Shaping a minibinder to an Algoriphagus nucleotidyltransferase domain

The binder covers a surface of strands, helices and loops where hydrophobic side chains lie among charged ones. This surface belongs to a nucleotidyltransferase domain-containing protein from Algoriphagus. All structures and changes in binding described here come from computation, not experiment.

Target sequence: MSDKEEIVKGIVDMASRKYPKSELYLFGSQANGNSKALSDYDILVLLDLDKVPLAKEIAIMDDFYELELRTGAVISPIVYSKSYWNKTRKSTQLFEKISNDAIRIK

Starting binder, 63 residues in three helices: SEREEARERGRELAEEYYNAGGSKDVPIFMDYVDRAARHLTSDSALTGFTSAAKYAFLKLIAQ

Mutated residues are always the binder's, and their contact partners are the target's. Each design builds on the running best, initially the starting binder, and only advantageous designs are carried forward.

What do p.Ser51Tyr, p.Lys59Phe and p.Ala62Leu do in helix 3? Ser51 hydrogen-bonds to the Pro77 backbone, Lys59 touches Ile58, and Ala62 touches Leu54. The set is predicted to be strongly damaging. Tyr51 meets Ser76 and Pro77, and Leu62 adds Ile58, but Phe59 has no steady partner. Binder Arg7 trades Glu68, Ile75 and Ser76 for Asp40, which may contribute.

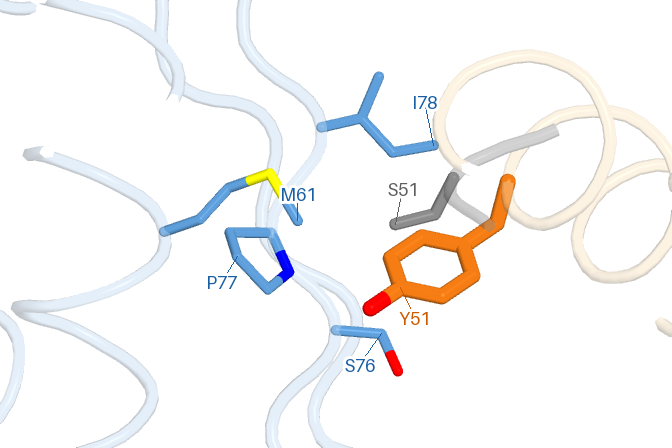
The p.Ser51Tyr mutation, old side chain gray and new orange, with target Ser76 and Pro77 in blue. Here and below, any dashes link polar atoms that lie close in one sampled model; the text follows the consensus of the predictions, so the two can differ.

How do p.Thr47Tyr and p.Leu58Lys fare? In helix 3, Thr47 contacts Phe27 and Asp42, while Leu58 rests against Leu54, Glu57 and Ile58. The pair is predicted to be damaging. The binder shifts, with Tyr47 reaching Phe27, Leu94 and Lys97, and Lys58 bonding to Glu57 and the Val52 backbone. Those polar links may not repay the lost leucine packing.

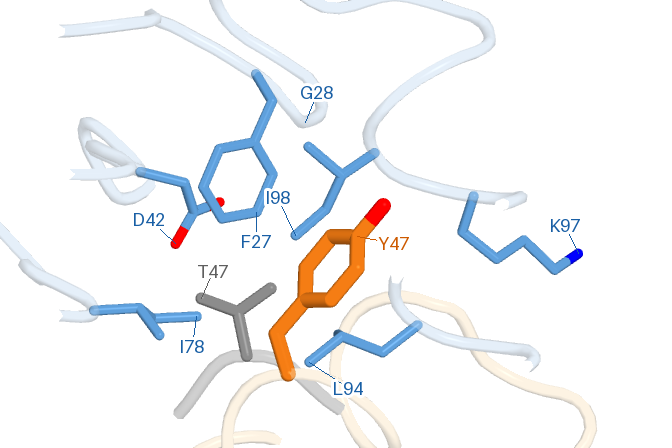
The p.Thr47Tyr mutation near target Phe27, Leu94 and Lys97.

What follows from p.Arg3Lys, p.Asp31Ser and p.Lys54Tyr, one per helix? The original residues all form salt bridges: Arg3 with Asp40 and Asp42, Asp31 with Arg89, and Lys54 with Glu57. Replacing them is predicted to be severely damaging. The binder can no longer be placed reliably, suggesting that these charge pairs help orient it.

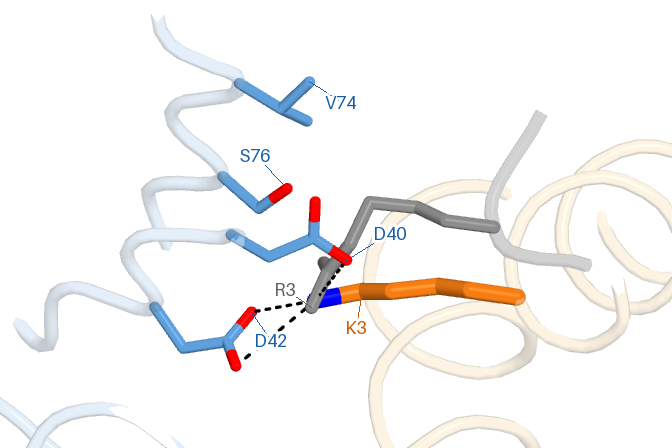
The p.Arg3Lys mutation beside target Asp40 and Asp42.

What about p.Thr50Ile, p.Ser51Phe and p.Tyr55Val? Along helix 3, Thr50 touches Ile78, Ser51 bonds to Pro77, and Tyr55 contacts Met61 and hydrogen-bonds to Asp62. This design is predicted to be strongly damaging. Ile50 moves to Leu94, Phe51 covers Ser76 and Pro77, and Val55 keeps only Met61. Lost hydrogen bonds, including those of binder Arg7, may be responsible.

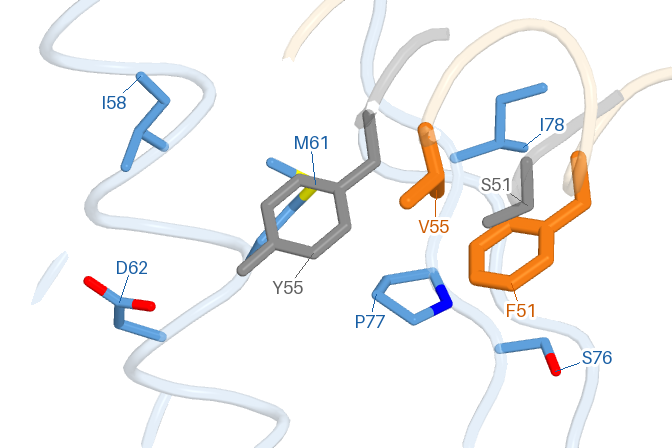
Mutations p.Ser51Phe and p.Tyr55Val with target Met61, Asp62 and Pro77.

What happens with p.Thr47Phe and p.Ser51Arg? Thr47 lies against Phe27 and Asp42, and Ser51 bonds to the Pro77 backbone. Predicted to be advantageous, this design becomes the running best. Phe47 spans Phe27, Gly28, Leu94 and Lys97, while Arg51 retains the backbone bond and lies along Ser76 and Pro77. The larger side chains probably fill the interface better.

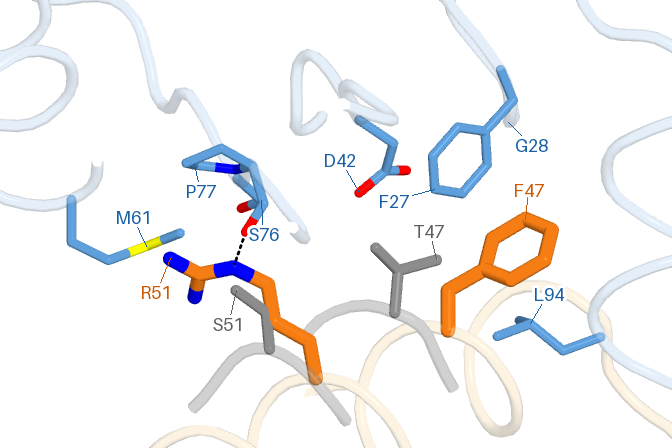
Mutations p.Thr47Phe and p.Ser51Arg with target Phe27, Pro77 and Leu94.

How do p.Tyr55Trp and p.Ala62Ser compare? Tyr55 now touches Met61 and Ile78 and hydrogen-bonds to Glu57 and the Val79 backbone, while Ala62 grazes Leu54 and Ile58. The change is predicted to be damaging. Ser62 touches Leu54, and Trp55 contacts Ile58 and Met61 without the tyrosine's hydrogen bonds, a plausible cost.

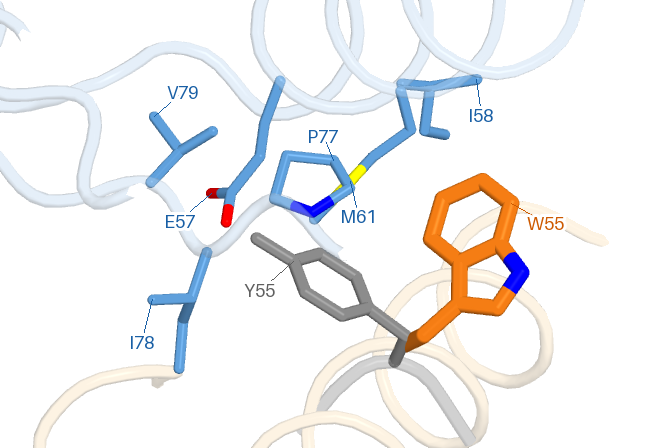
The p.Tyr55Trp mutation near target Glu57, Ile58 and Met61.

Where do p.Arg38Gln, p.Phe47Arg and p.Tyr55Val lead? Arg38 in helix 2 brushes Gln93, Phe47 sits against Phe27 and Leu94, and Tyr55 bonds to Glu57 and Val79. Together they are predicted to be damaging. The binder docks differently, with Arg47 at Tyr65 and Glu68, Val55 on Ile78, and Gln38 unpartnered. Removing two aromatic rings may undermine the earlier fit.

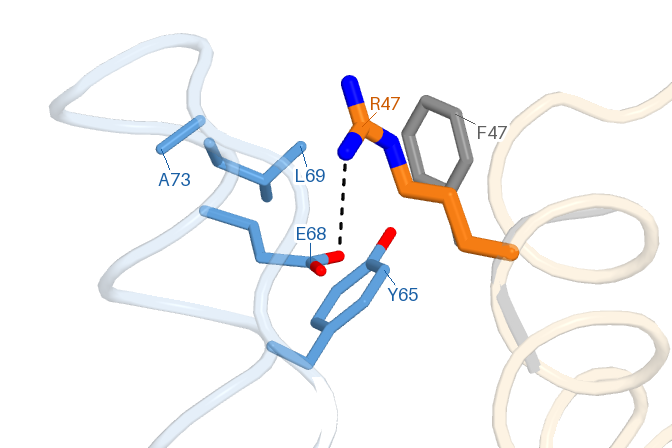
The p.Phe47Arg mutation near target Tyr65 and Glu68, with the old binder overlaid on the new pose.

What comes of p.Arg3Tyr, p.Asp34Asn and p.Ala62Tyr? Arg3 pairs with Asp40 and Asp42, Asp34 in helix 2 with Arg89, and Ala62 skims Leu54 and Ile58. The combination is predicted to be highly damaging. In an altered orientation, Tyr3 meets Asp62 and Tyr65, Tyr62 meets Leu94, and Asn34 makes no lasting contact. The missing salt bridges probably served as anchors.

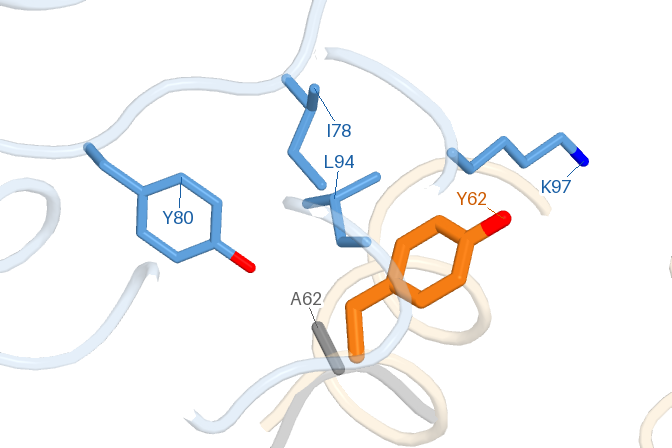
The p.Ala62Tyr mutation near target Leu94, with the old binder overlaid on the new pose.

What is the effect of p.Met30Ile, p.Phe47Tyr and p.Arg51Tyr? Met30 in helix 2 grazes Tyr80, Tyr84 and Arg89, Phe47 spans Phe27, Gly28, Leu94 and Lys97, and Arg51 lies along Ser76 and Pro77. The trio is predicted to be advantageous and gives the new running best. Ile30 stays peripheral, Tyr47 exchanges Lys97 for Asp42, and Tyr51 adds Met61 while losing the backbone bond. Binder Arg3 regains Ser76, and Arg7 regains Glu68 and Ile75, perhaps outweighing the bridge that Asp34 loses. Both tyrosines appeared in rejected designs, so accompanying mutations seem to matter.

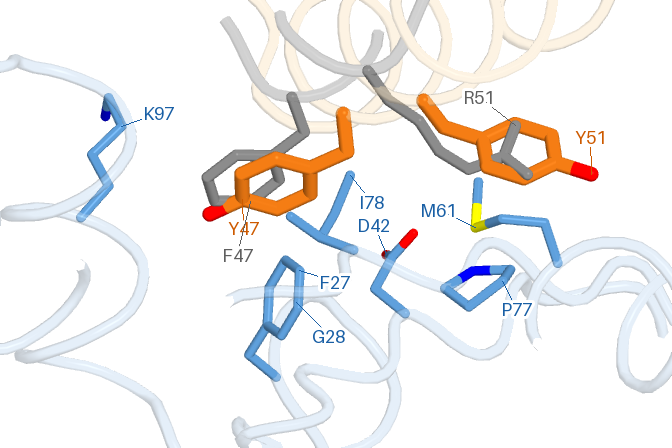
Mutations p.Phe47Tyr and p.Arg51Tyr with target Phe27, Asp42, Met61 and Pro77.

How does the interface respond to p.Arg7Lys and p.Leu58His? Arg7 in helix 1 pairs with Glu68 and hydrogen-bonds to Ser76 and the Ile75 backbone, while Leu58 contacts Leu54, Glu57 and Ile58. A strongly damaging effect is predicted. His58 keeps those neighbours and bonds to Glu57, but Lys7 pairs only with Asp40. Lysine probably cannot reproduce the multiple bonds of arginine's guanidinium group.

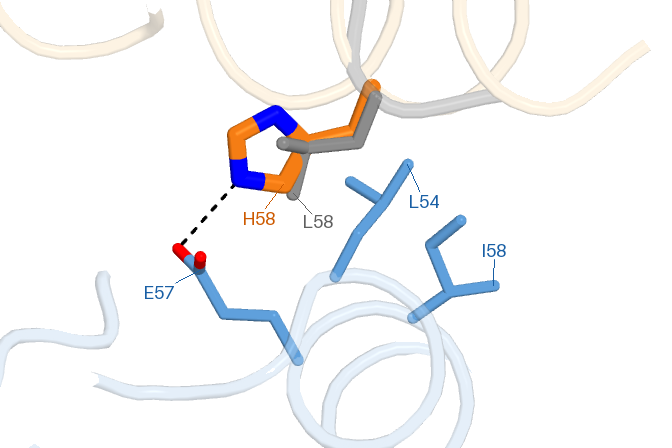
The p.Leu58His mutation among target Leu54, Glu57 and Ile58.

What do p.Val26Ala, p.Pro27Glu and p.Asp34Glu do in helix 2? Val26 has no regular partner, Pro27 brushes Tyr84, and Asp34 touches Thr92. These mutations are predicted to be advantageous, and all enter the running best. Ala26 remains unengaged, Glu27 settles against Tyr84, and both Glu34 and binder Asp31 pair with Arg89. Glutamate's extra reach may help, though no mutation is tested alone.

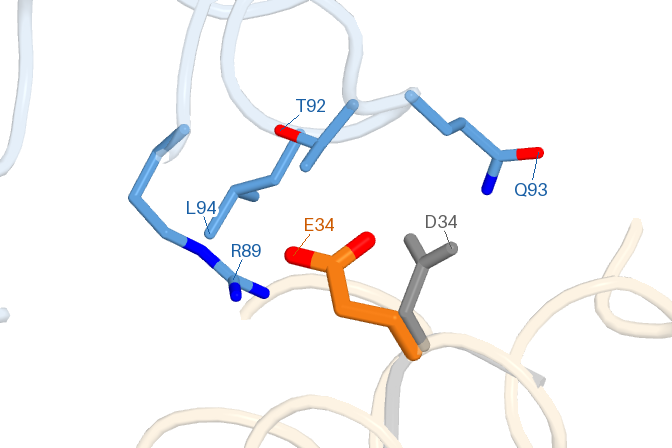
The p.Asp34Glu mutation beside target Arg89 and Thr92.

What about p.Arg3Thr, p.Ala37Gly and p.Tyr51Phe? Arg3 engages Asp40, Asp42 and Ser76, Ala37 in helix 2 lacks a steady partner, and Tyr51 covers Met61, Ser76 and Pro77. The result is predicted to be severely damaging. Thr3 holds only Asp40, and Phe51 loses Met61. The missing Asp42 salt bridge may matter, and Gly37, still unpartnered, could loosen its helix.

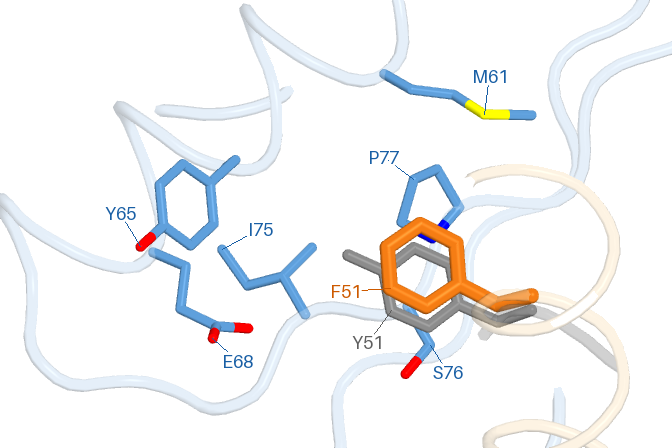
The p.Tyr51Phe mutation near target Met61, Ser76 and Pro77.

How do p.Asp31Trp and p.Glu34Ser fare? Both original acids pair with Arg89, and Glu34 also touches Thr92. Exchanging them is predicted to be strongly damaging. Trp31 reaches Ser91 and Thr92, and Ser34 touches Thr92 and Leu94, but this packing apparently cannot replace two salt bridges.

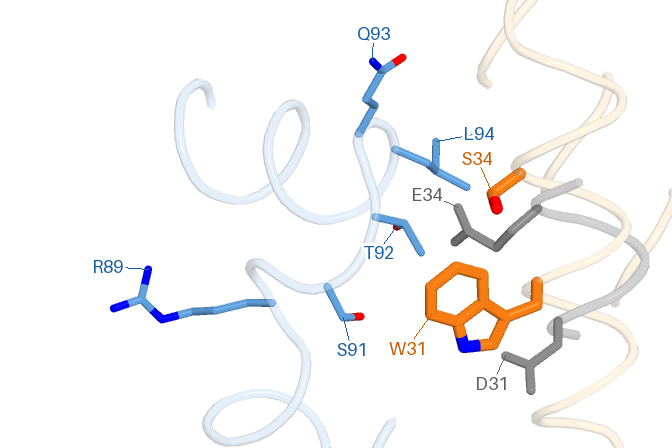
Mutations p.Asp31Trp and p.Glu34Ser with target Arg89, Ser91 and Thr92.

What follows from p.Glu34His and p.Lys54Val? Glu34 pairs with Arg89, while Lys54 bonds to Glu57 and the Val79 backbone. This pair is predicted to be highly damaging. His34 contacts Thr92, Leu94 and Phe95, Val54 scarcely reaches Glu57, and binder Asp31 loses Arg89. Broken charge pairing on two helices is the likely cause.

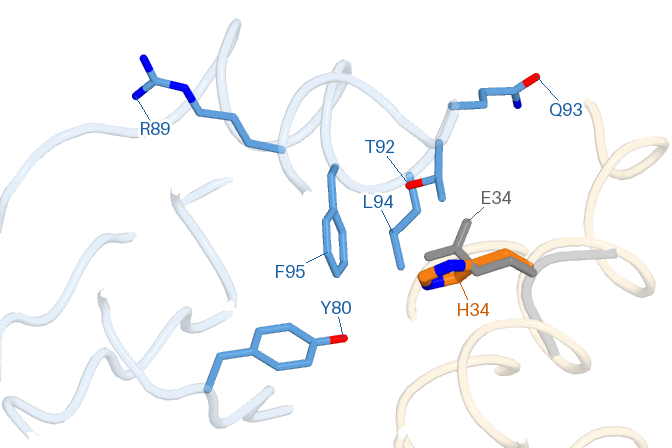
The p.Glu34His mutation near target Arg89, Thr92 and Phe95.

What happens with p.Arg7Lys, p.Glu34Asp and p.Tyr51Phe? Arg7 holds Glu68, Ile75 and Ser76, Glu34 holds Arg89 and Thr92, and Tyr51 covers Met61, Ser76 and Pro77. Though conservative, the set is predicted to be damaging. Asp34 keeps its partners and Phe51 adds Ile78, but Lys7 switches to Asp40 and binder Tyr55 loses its Asp62 bond. Those last two changes may explain the decline.

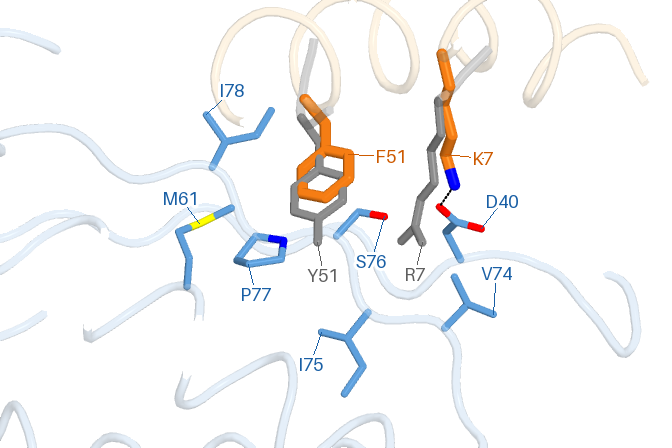
Mutations p.Arg7Lys and p.Tyr51Phe with target Asp40, Met61 and Ser76.

Where do p.Arg7Met and p.Asp31Glu lead? Arg7 bonds to Glu68, Ile75 and Ser76, and Asp31 to Arg89. The design is predicted to be severely damaging. Neither replacement finds a stable partner, and binder Glu34 also loses Arg89, so two polar anchors appear to fail together.

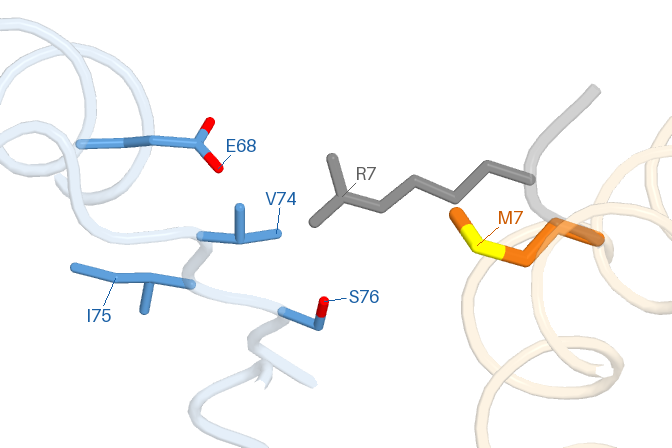
The p.Arg7Met mutation near target Glu68, Ile75 and Ser76.

What comes of p.Arg7Gln, p.Tyr47His and p.Tyr55His? Arg7 holds Glu68, Ile75 and Ser76, Tyr47 touches Phe27, Gly28, Asp42 and Leu94, and Tyr55 engages Met61 and Asp62. Their replacement is predicted to be strongly damaging. Gln7 merely grazes Asp40, His47 keeps only Phe27, and His55 only Met61. The smaller side chains probably sacrifice both packing and polar bonds.

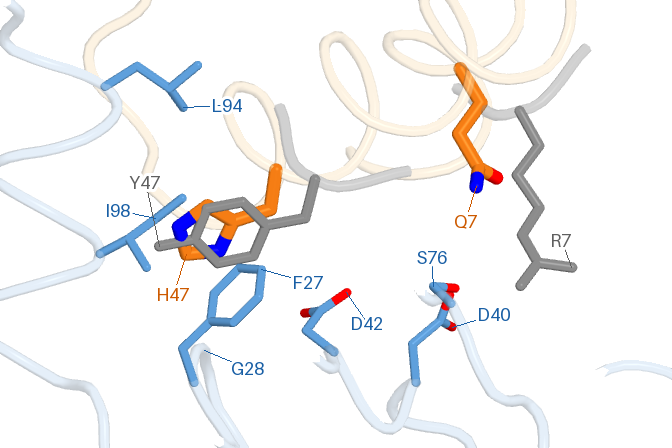
Mutations p.Arg7Gln and p.Tyr47His with target Phe27, Asp40 and Ser76.

The best design overall carries p.Val26Ala, p.Pro27Glu, p.Met30Ile, p.Asp34Glu, p.Thr47Tyr and p.Ser51Tyr. It is predicted to bind far better than the starting binder, with a confidently modelled interface.

Final sequence: SEREEARERGRELAEEYYNAGGSKDAEIFIDYVERAARHLTSDSALYGFTYAAKYAFLKLIAQ

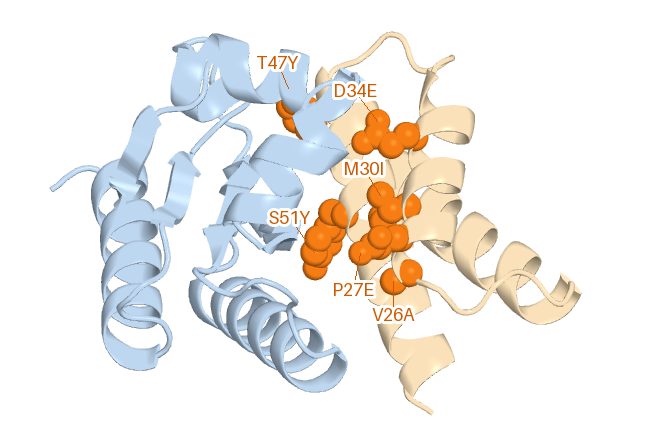
The final complex, with the target pale blue, the binder pale orange and the changed side chains as orange spheres.

The predictions favor a packed centre flanked by complementary charges. In the centre, they favor aromatic rings at binder position 47, against target Phe27 and Leu94, and position 51, against Met61, Ser76 and Pro77, with tyrosine at both in the best combination. Further along, binder Tyr55 supplies packing and a hydrogen bond, and Leu58 suits the hydrophobic Leu54 and Ile58 of the target.

Around this centre, the favored binder has Arg3 facing Asp40 and Asp42, Arg7 facing Glu68, Lys54 facing Glu57, and the acids Asp31 and Glu34 facing Arg89. The predictions argue against trading these salt bridges for bulk, shrinking the central rings, or assuming that lysine can stand in for arginine. Because mutations always come in groups, each single-position preference remains an inference.